# Designing a nanobody against a Bacillales monooxygenase

The target is an antibiotic biosynthesis monooxygenase from Bacillales.

Target sequence: MFVQMKYFIVLAGSSYKVIERFVRKQNEGPSSMEQQQGFLSRELYVKKVDVNKEEVVVLIYWASEAQWQNYNDCLPVNDRLQVEQAELEKLDYIFECSYTNYRVKGGV

Starting nanobody, with residues numbered sequentially along the chain: EVQLVESGGGLVQAGDSLRLSCTASGRTIDDLIVAWFRQAPGKEREFVSVIFVPGGVTDYADSVRGRFSISADSAKNTVYLQMNSLKPEDTAVYYCAVLYFDELFGISSPRDYHHWGQGTQVTVSS

Here is the predicted structure of the unmutated complex.
Amino acid sequence: MFVQMKYFIVLAGSSYKVIERFVRKQNEGPSSMEQQQGFLSRELYVKKVDVNKEEVVVLIYWASEAQWQNYNDCLPVNDRLQVEQAELEKLDYIFECSYTNYRVKGGV
Amino acid sequence: EVQLVESGGGLVQAGDSLRLSCTASGRTIDDLIVAWFRQAPGKEREFVSVIFVPGGVTDYADSVRGRFSISADSAKNTVYLQMNSLKPEDTAVYYCAVLYFDELFGISSPRDYHHWGQGTQVTVSS
């Protein structure tokens, strides 16, 4: 199993603005990523860090790294994650934005 | 000390609609994350829907997406679950819950929610 983690530190009260980008609206169909072979699920986590800051974690689960790589390689400019991250880093309510990938051994 | 009271459950026919209410007291919902879960007999509680009251951002379990709608009325300190096109498999006790996020919590994980209502029974006959 292969997991992408998208990590954010945001202004207190602003976590919903990040969450909104990663949820599907009531009548919205699956995104191109959600339709990919090997996409498993997306999980969303929140935490109040202190009076000024909240933390948001988005975990995206793939059956294998190869299936994730196939999706990523099909993007025309090979930088959809880089473009997304760069745009988010410009927003005044986002203090940190960090994308990390993990290989998860054996599902027992 | 928030208290949650669900209402609006009942016995209905397949295809009918119901609206559940979750009224909070002791604290405003304006800065809360409020969710609906349900528990069918012999099963664990499962996620139904969630609302981030600040900003009105919502999410739904795939089993109810397109049929159920969650909303909030801050003036009444109440969160609603509009349930349309009900099916017998929607039969369950429905619970509302609020998330205090002083730890890292998954918004769809029932074990991470700290405050729960008593539940309201929804029974859908064929």

All structures and outcomes described here are computed predictions, unverified by experiment.

## Trial 1

Problem: What does G55R, in the binder's CDR2, do to the starting design, our first reference?

Solution: It ranks lower. Arginine adds length and positive charge, but neither design is placed reliably on the target, so no contact explains the drop.

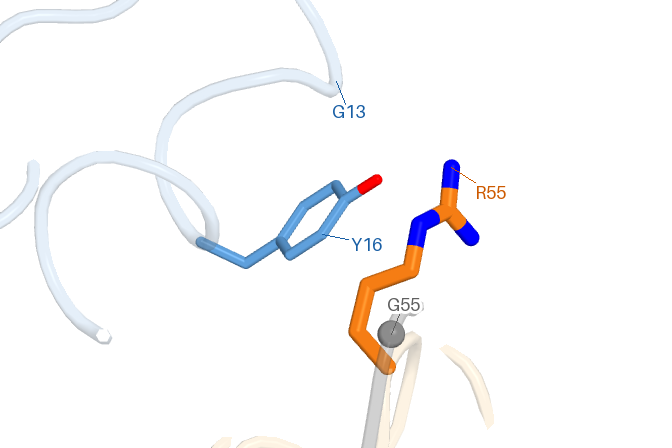
Close-up of G55R with target G13 and Y16, showing the old residue in gray, the new one in orange and the target's residues in blue. The close-ups each come from a single predicted structure, whose polar contacts are dashed; the text goes by what most predictions agree on, which may be fewer bonds.

## Trial 2

Problem: How does G55N, a smaller, neutral amide at the same position, compare?

Solution: Computed binding goes down. The binding mode remains uncertain, and the reference keeps its glycine.

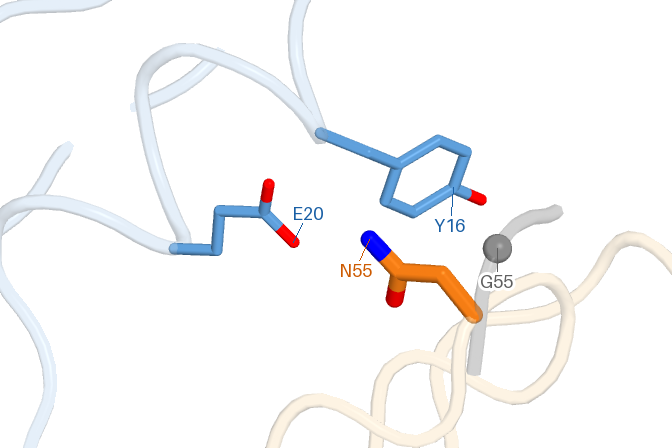
G55N with target Y16 and E20.

## Trial 3

Problem: What follows from I33V/F52Q, in the binder's CDR1 and CDR2?

Solution: The pair ranks lower. One mutation trims a methyl group and the other replaces an aromatic ring with a polar amide. There are no dependable contacts to interpret.

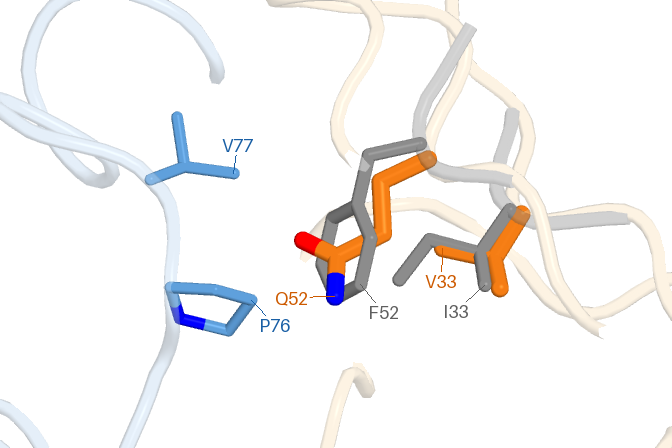
I33V/F52Q with target P76 and V77, the old binder overlaid on the new pose.

## Trial 4

Problem: How does F52L/V57F, within CDR2, fare?

Solution: It is predicted to diminish binding. Both positions stay hydrophobic as the ring moves from one to the other, but the complex remains ill-defined.

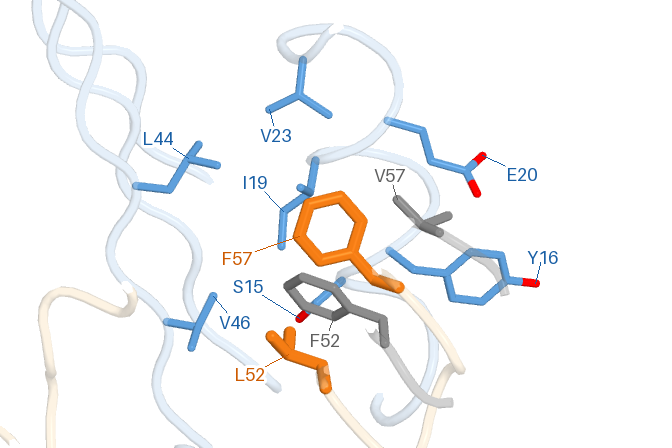
F52L/V57F with target Y16, I19, E20 and V46.

## Trial 5

Problem: What is the effect of F52W/L99K, in CDR2 and CDR3?

Solution: This variant ranks below the reference. It brings a larger ring and a new positive charge, and without a reliable placement neither can be singled out.

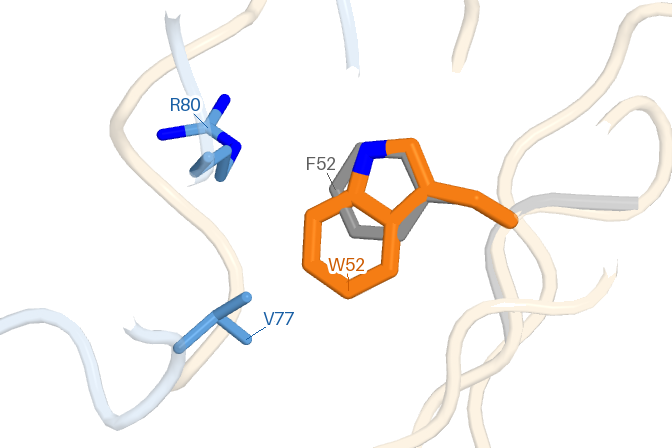
F52W with target V77 and R80, the old binder overlaid on the new pose.

## Trial 6

Problem: What happens with F52Y/V57F?

Solution: Computed binding falls. CDR2 gains a hydroxyl and an extra ring, yet its place on the target is still unresolved.

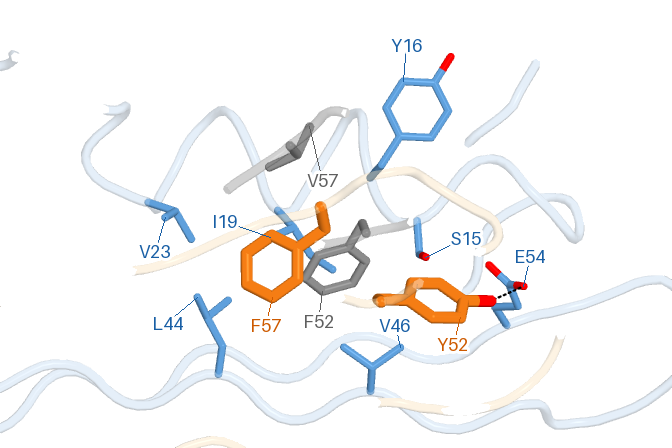
F52Y/V57F with target Y16, I19, V23 and V46.

## Trial 7

Problem: How does the binder respond to G106R in CDR3?

Solution: It ranks lower. A long, charged side chain replaces a flexible glycine, but the structure is too uncertain to show why that matters.

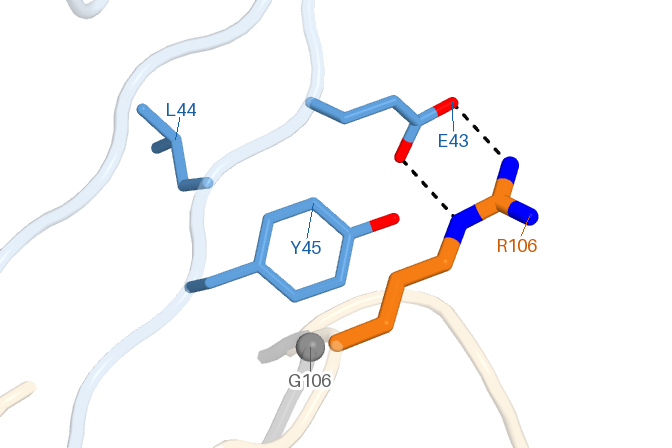
G106R with target E43, L44 and Y45.

## Trial 8

Problem: What does the branched, hydrophobic G106I do?

Solution: Computed binding goes down, again with no trustworthy contacts. Since both charged and nonpolar replacements lose ground, glycine's size or flexibility may be what counts.

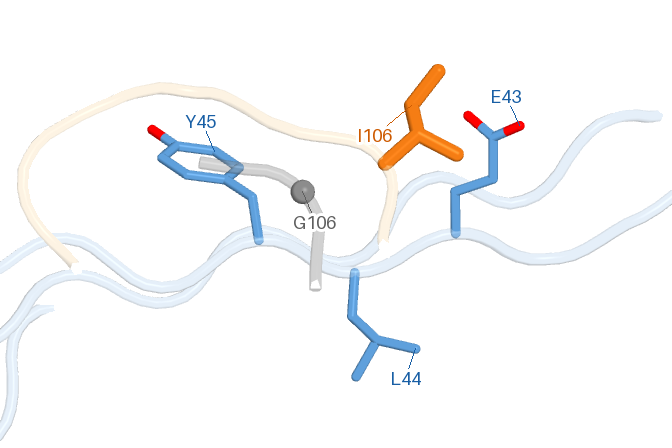
G106I with target E43, L44 and Y45.

## Trial 9

Problem: How does a negative charge in CDR2, G55E, compare?

Solution: The variant ranks lower, and its placement is unsettled. Positive, neutral and negative side chains all trail glycine here, which suggests that charge is not the main issue. The starting design remains the reference.

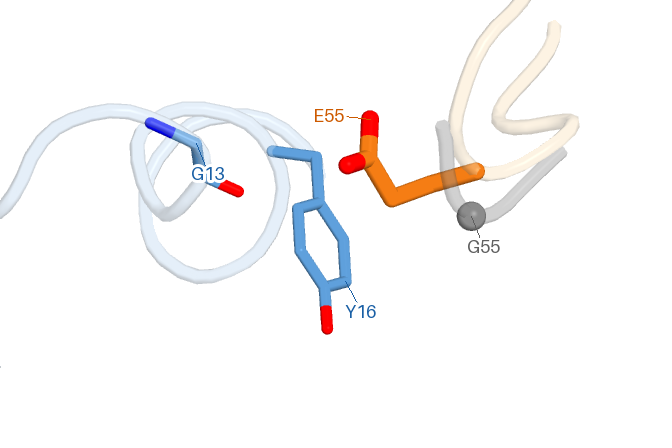
G55E with target G13 and Y16.

## Trial 10

Problem: What comes of P54L in CDR2?

Solution: It ranks far higher and becomes the reference. The binder now has a well-defined position, with L54 resting against target G13 and Y16. Leucine reaches farther than proline and plausibly suits the nonpolar surface offered by a tyrosine ring beside a glycine. Removing proline's backbone constraint may also let the loop settle.

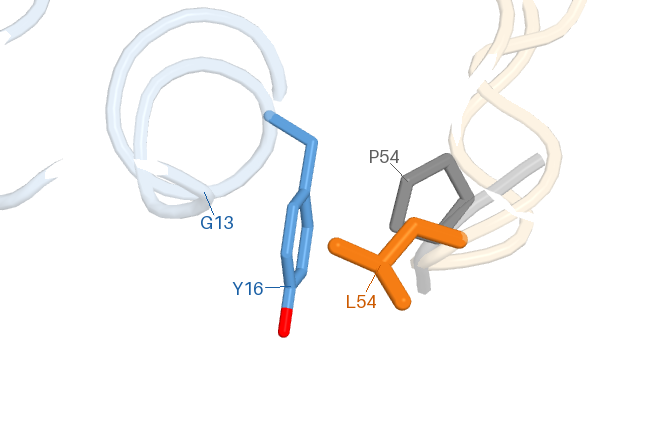
P54L with target G13 and Y16.

## Trial 11

Problem: What does G106Y do in CDR3 of the new reference?

Solution: Computed binding goes down sharply, so glycine stays. Binder G106 only grazes target L44 and Y45, and with tyrosine the complex can no longer be modelled reliably. A lightly contacting position evidently need not have room for a ring.

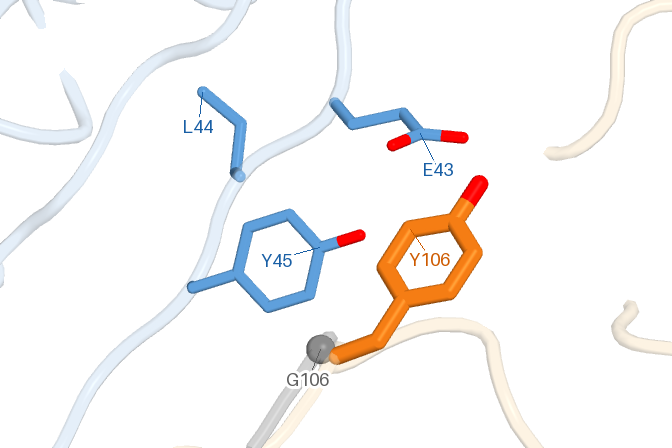
G106Y with target E43, L44 and Y45.

## Trial 12

Problem: How does F101M, also in CDR3, fare?

Solution: It is predicted to boost binding and is carried forward. Like phenylalanine, methionine lies against target V46, K47, K48 and E54, and the backbone hydrogen bond to K48 persists. These unchanged contacts do not explain the gain, though a slimmer side chain may fit more easily.

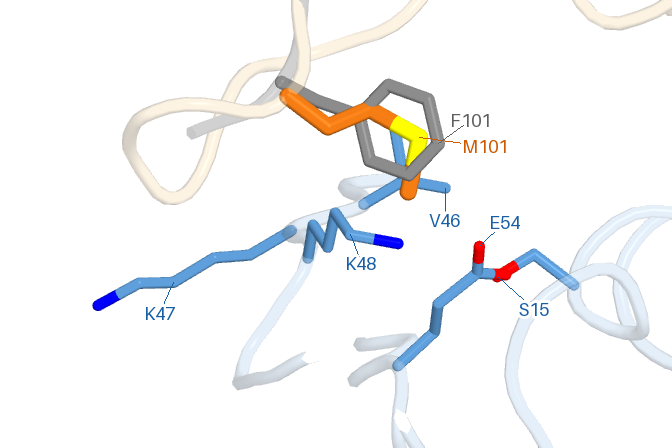
F101M with target V46, K47, K48 and E54.

## Trial 13

Problem: What does G106Y do with M101 in place?

Solution: It ranks far lower and is discarded. Where glycine brushes target L44 and Y45, tyrosine presses against E43 and Y45. Elsewhere, binder G66 gains a backbone hydrogen bond to target Q26, while binder L104 loses touch with target E55. These distant changes suggest that the binder shifts to accommodate the ring, at a cost the new contacts do not repay.

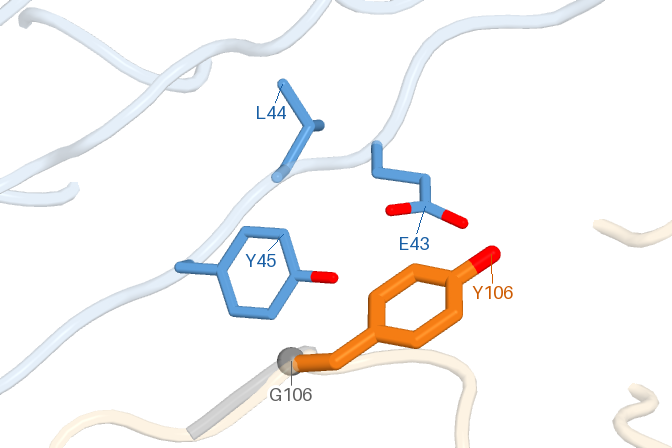
G106Y in the M101 background, with target E43, L44 and Y45.

## Trial 14

Problem: What is the effect of L104Y in CDR3?

Solution: Computed binding drops steeply, and the reference keeps leucine. Binder L104 nestles among target Y45, V46, K47, E55 and V57, whereas the tyrosine variant has no dependable placement. This partly hydrophobic site probably fits leucine too closely to accept a longer, rigid side chain with a polar tip.

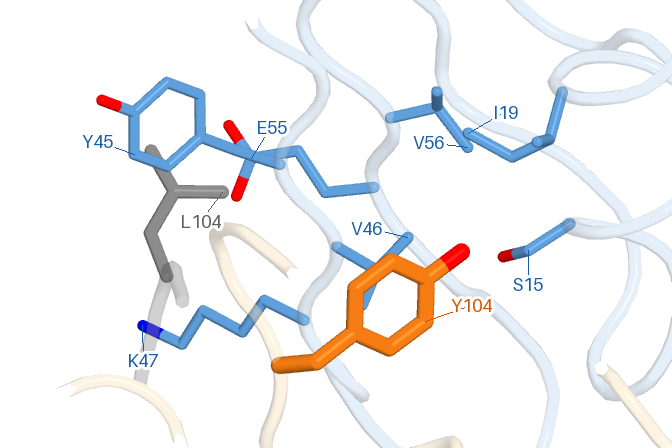
L104Y with target Y45, V46, K47 and E55, the variant overlaid on the earlier design's pose.

## Trial 15

Problem: How does M101P/F105A, within CDR3, compare?

Solution: The pair ranks higher and becomes the reference. Binder P101 still lies against target V46 and K47 and keeps the backbone hydrogen bond to K48, but gives up methionine's packing with K48 and E54. Binder A105 preserves the backbone bond to target V46, the only contact phenylalanine makes there.

Binder L104 loses its contact with target E55, so that loss alone is unlikely to explain trial 13. Proline may stiffen the loop, and alanine may shed unneeded bulk, but neither mutation can be credited separately.

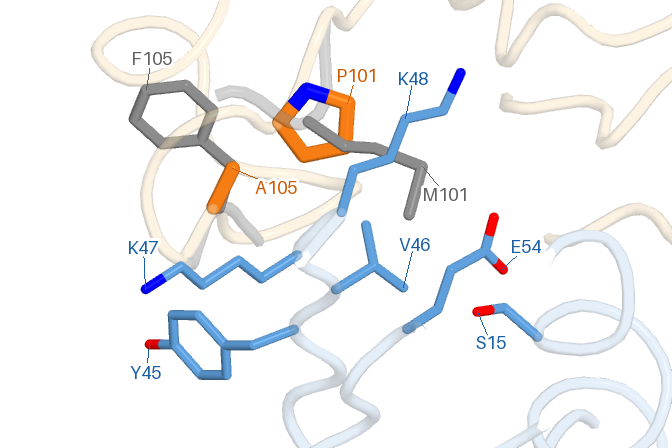
M101P/F105A with target Y45, V46, K47 and K48.

## Trial 16

Problem: What follows from F52L/G55A in CDR2?

Solution: It is predicted to diminish binding and is not kept. Binder F52 spans target Y16, I19 and V46, while leucine reaches only Y16. A55 sits more firmly against Y16 than glycine does, but binder L54 loses both G13 and Y16. The thinner hydrophobic packing probably accounts for the decline, though either mutation could be responsible.

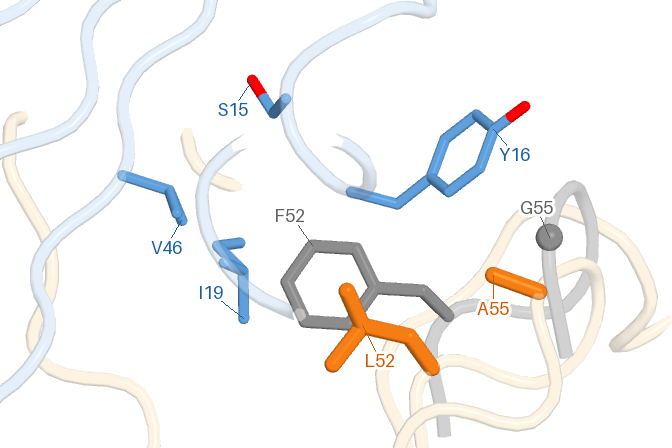
F52L/G55A with target S15, Y16, I19 and V46.

## What this target wants from a binder

The best design comes from trial 15. It carries P54L/F101P/F105A relative to the start, ranks far higher and has a confidently predicted interface.

Final sequence: EVQLVESGGGLVQAGDSLRLSCTASGRTIDDLIVAWFRQAPGKEREFVSVIFVLGGVTDYADSVRGRFSISADSAKNTVYLQMNSLKPEDTAVYYCAVLYPDELAGISSPRDYHHWGQGTQVTVSS

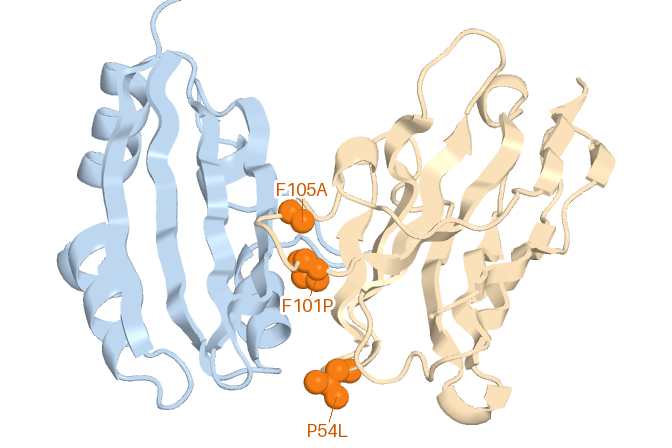
The whole final complex, with the target in pale blue, the binder in pale orange and the side chains that differ from the start as orange spheres.

The predictions favor hydrophobic CDR2 side chains along the target helix around Y16. Leucine at binder position 54, the largest gain, covers target G13 and Y16. The ring of binder F52 bridges target Y16, I19 and V46, and binder V57 meets Y16, I19 and E20. Every variant replacing F52 or V57 ranks lower, although each carries two mutations.

In CDR3, they favor backbone pairing with the target strand: binder P101 with K48, A105 with V46, and I107 with L44. Compact side chains suffice at 101 and 105. Aliphatic ones supply further packing, with binder L104 against target Y45, V46 and V57, and binder I107 against L44 and V46.

Further contacts are modelled but untested by mutation. Binder D59 touches target V23, and binder Y60 and F68 engage Q26. Target R24 forms a salt bridge with binder D62 and a hydrogen bond, through its backbone, with binder R65, despite their like charges.

The predictions argue against tyrosine at binder positions 104 and 106 most strongly. They also favor keeping glycine at 55 and 106, where every variant with a side chain ranks lower.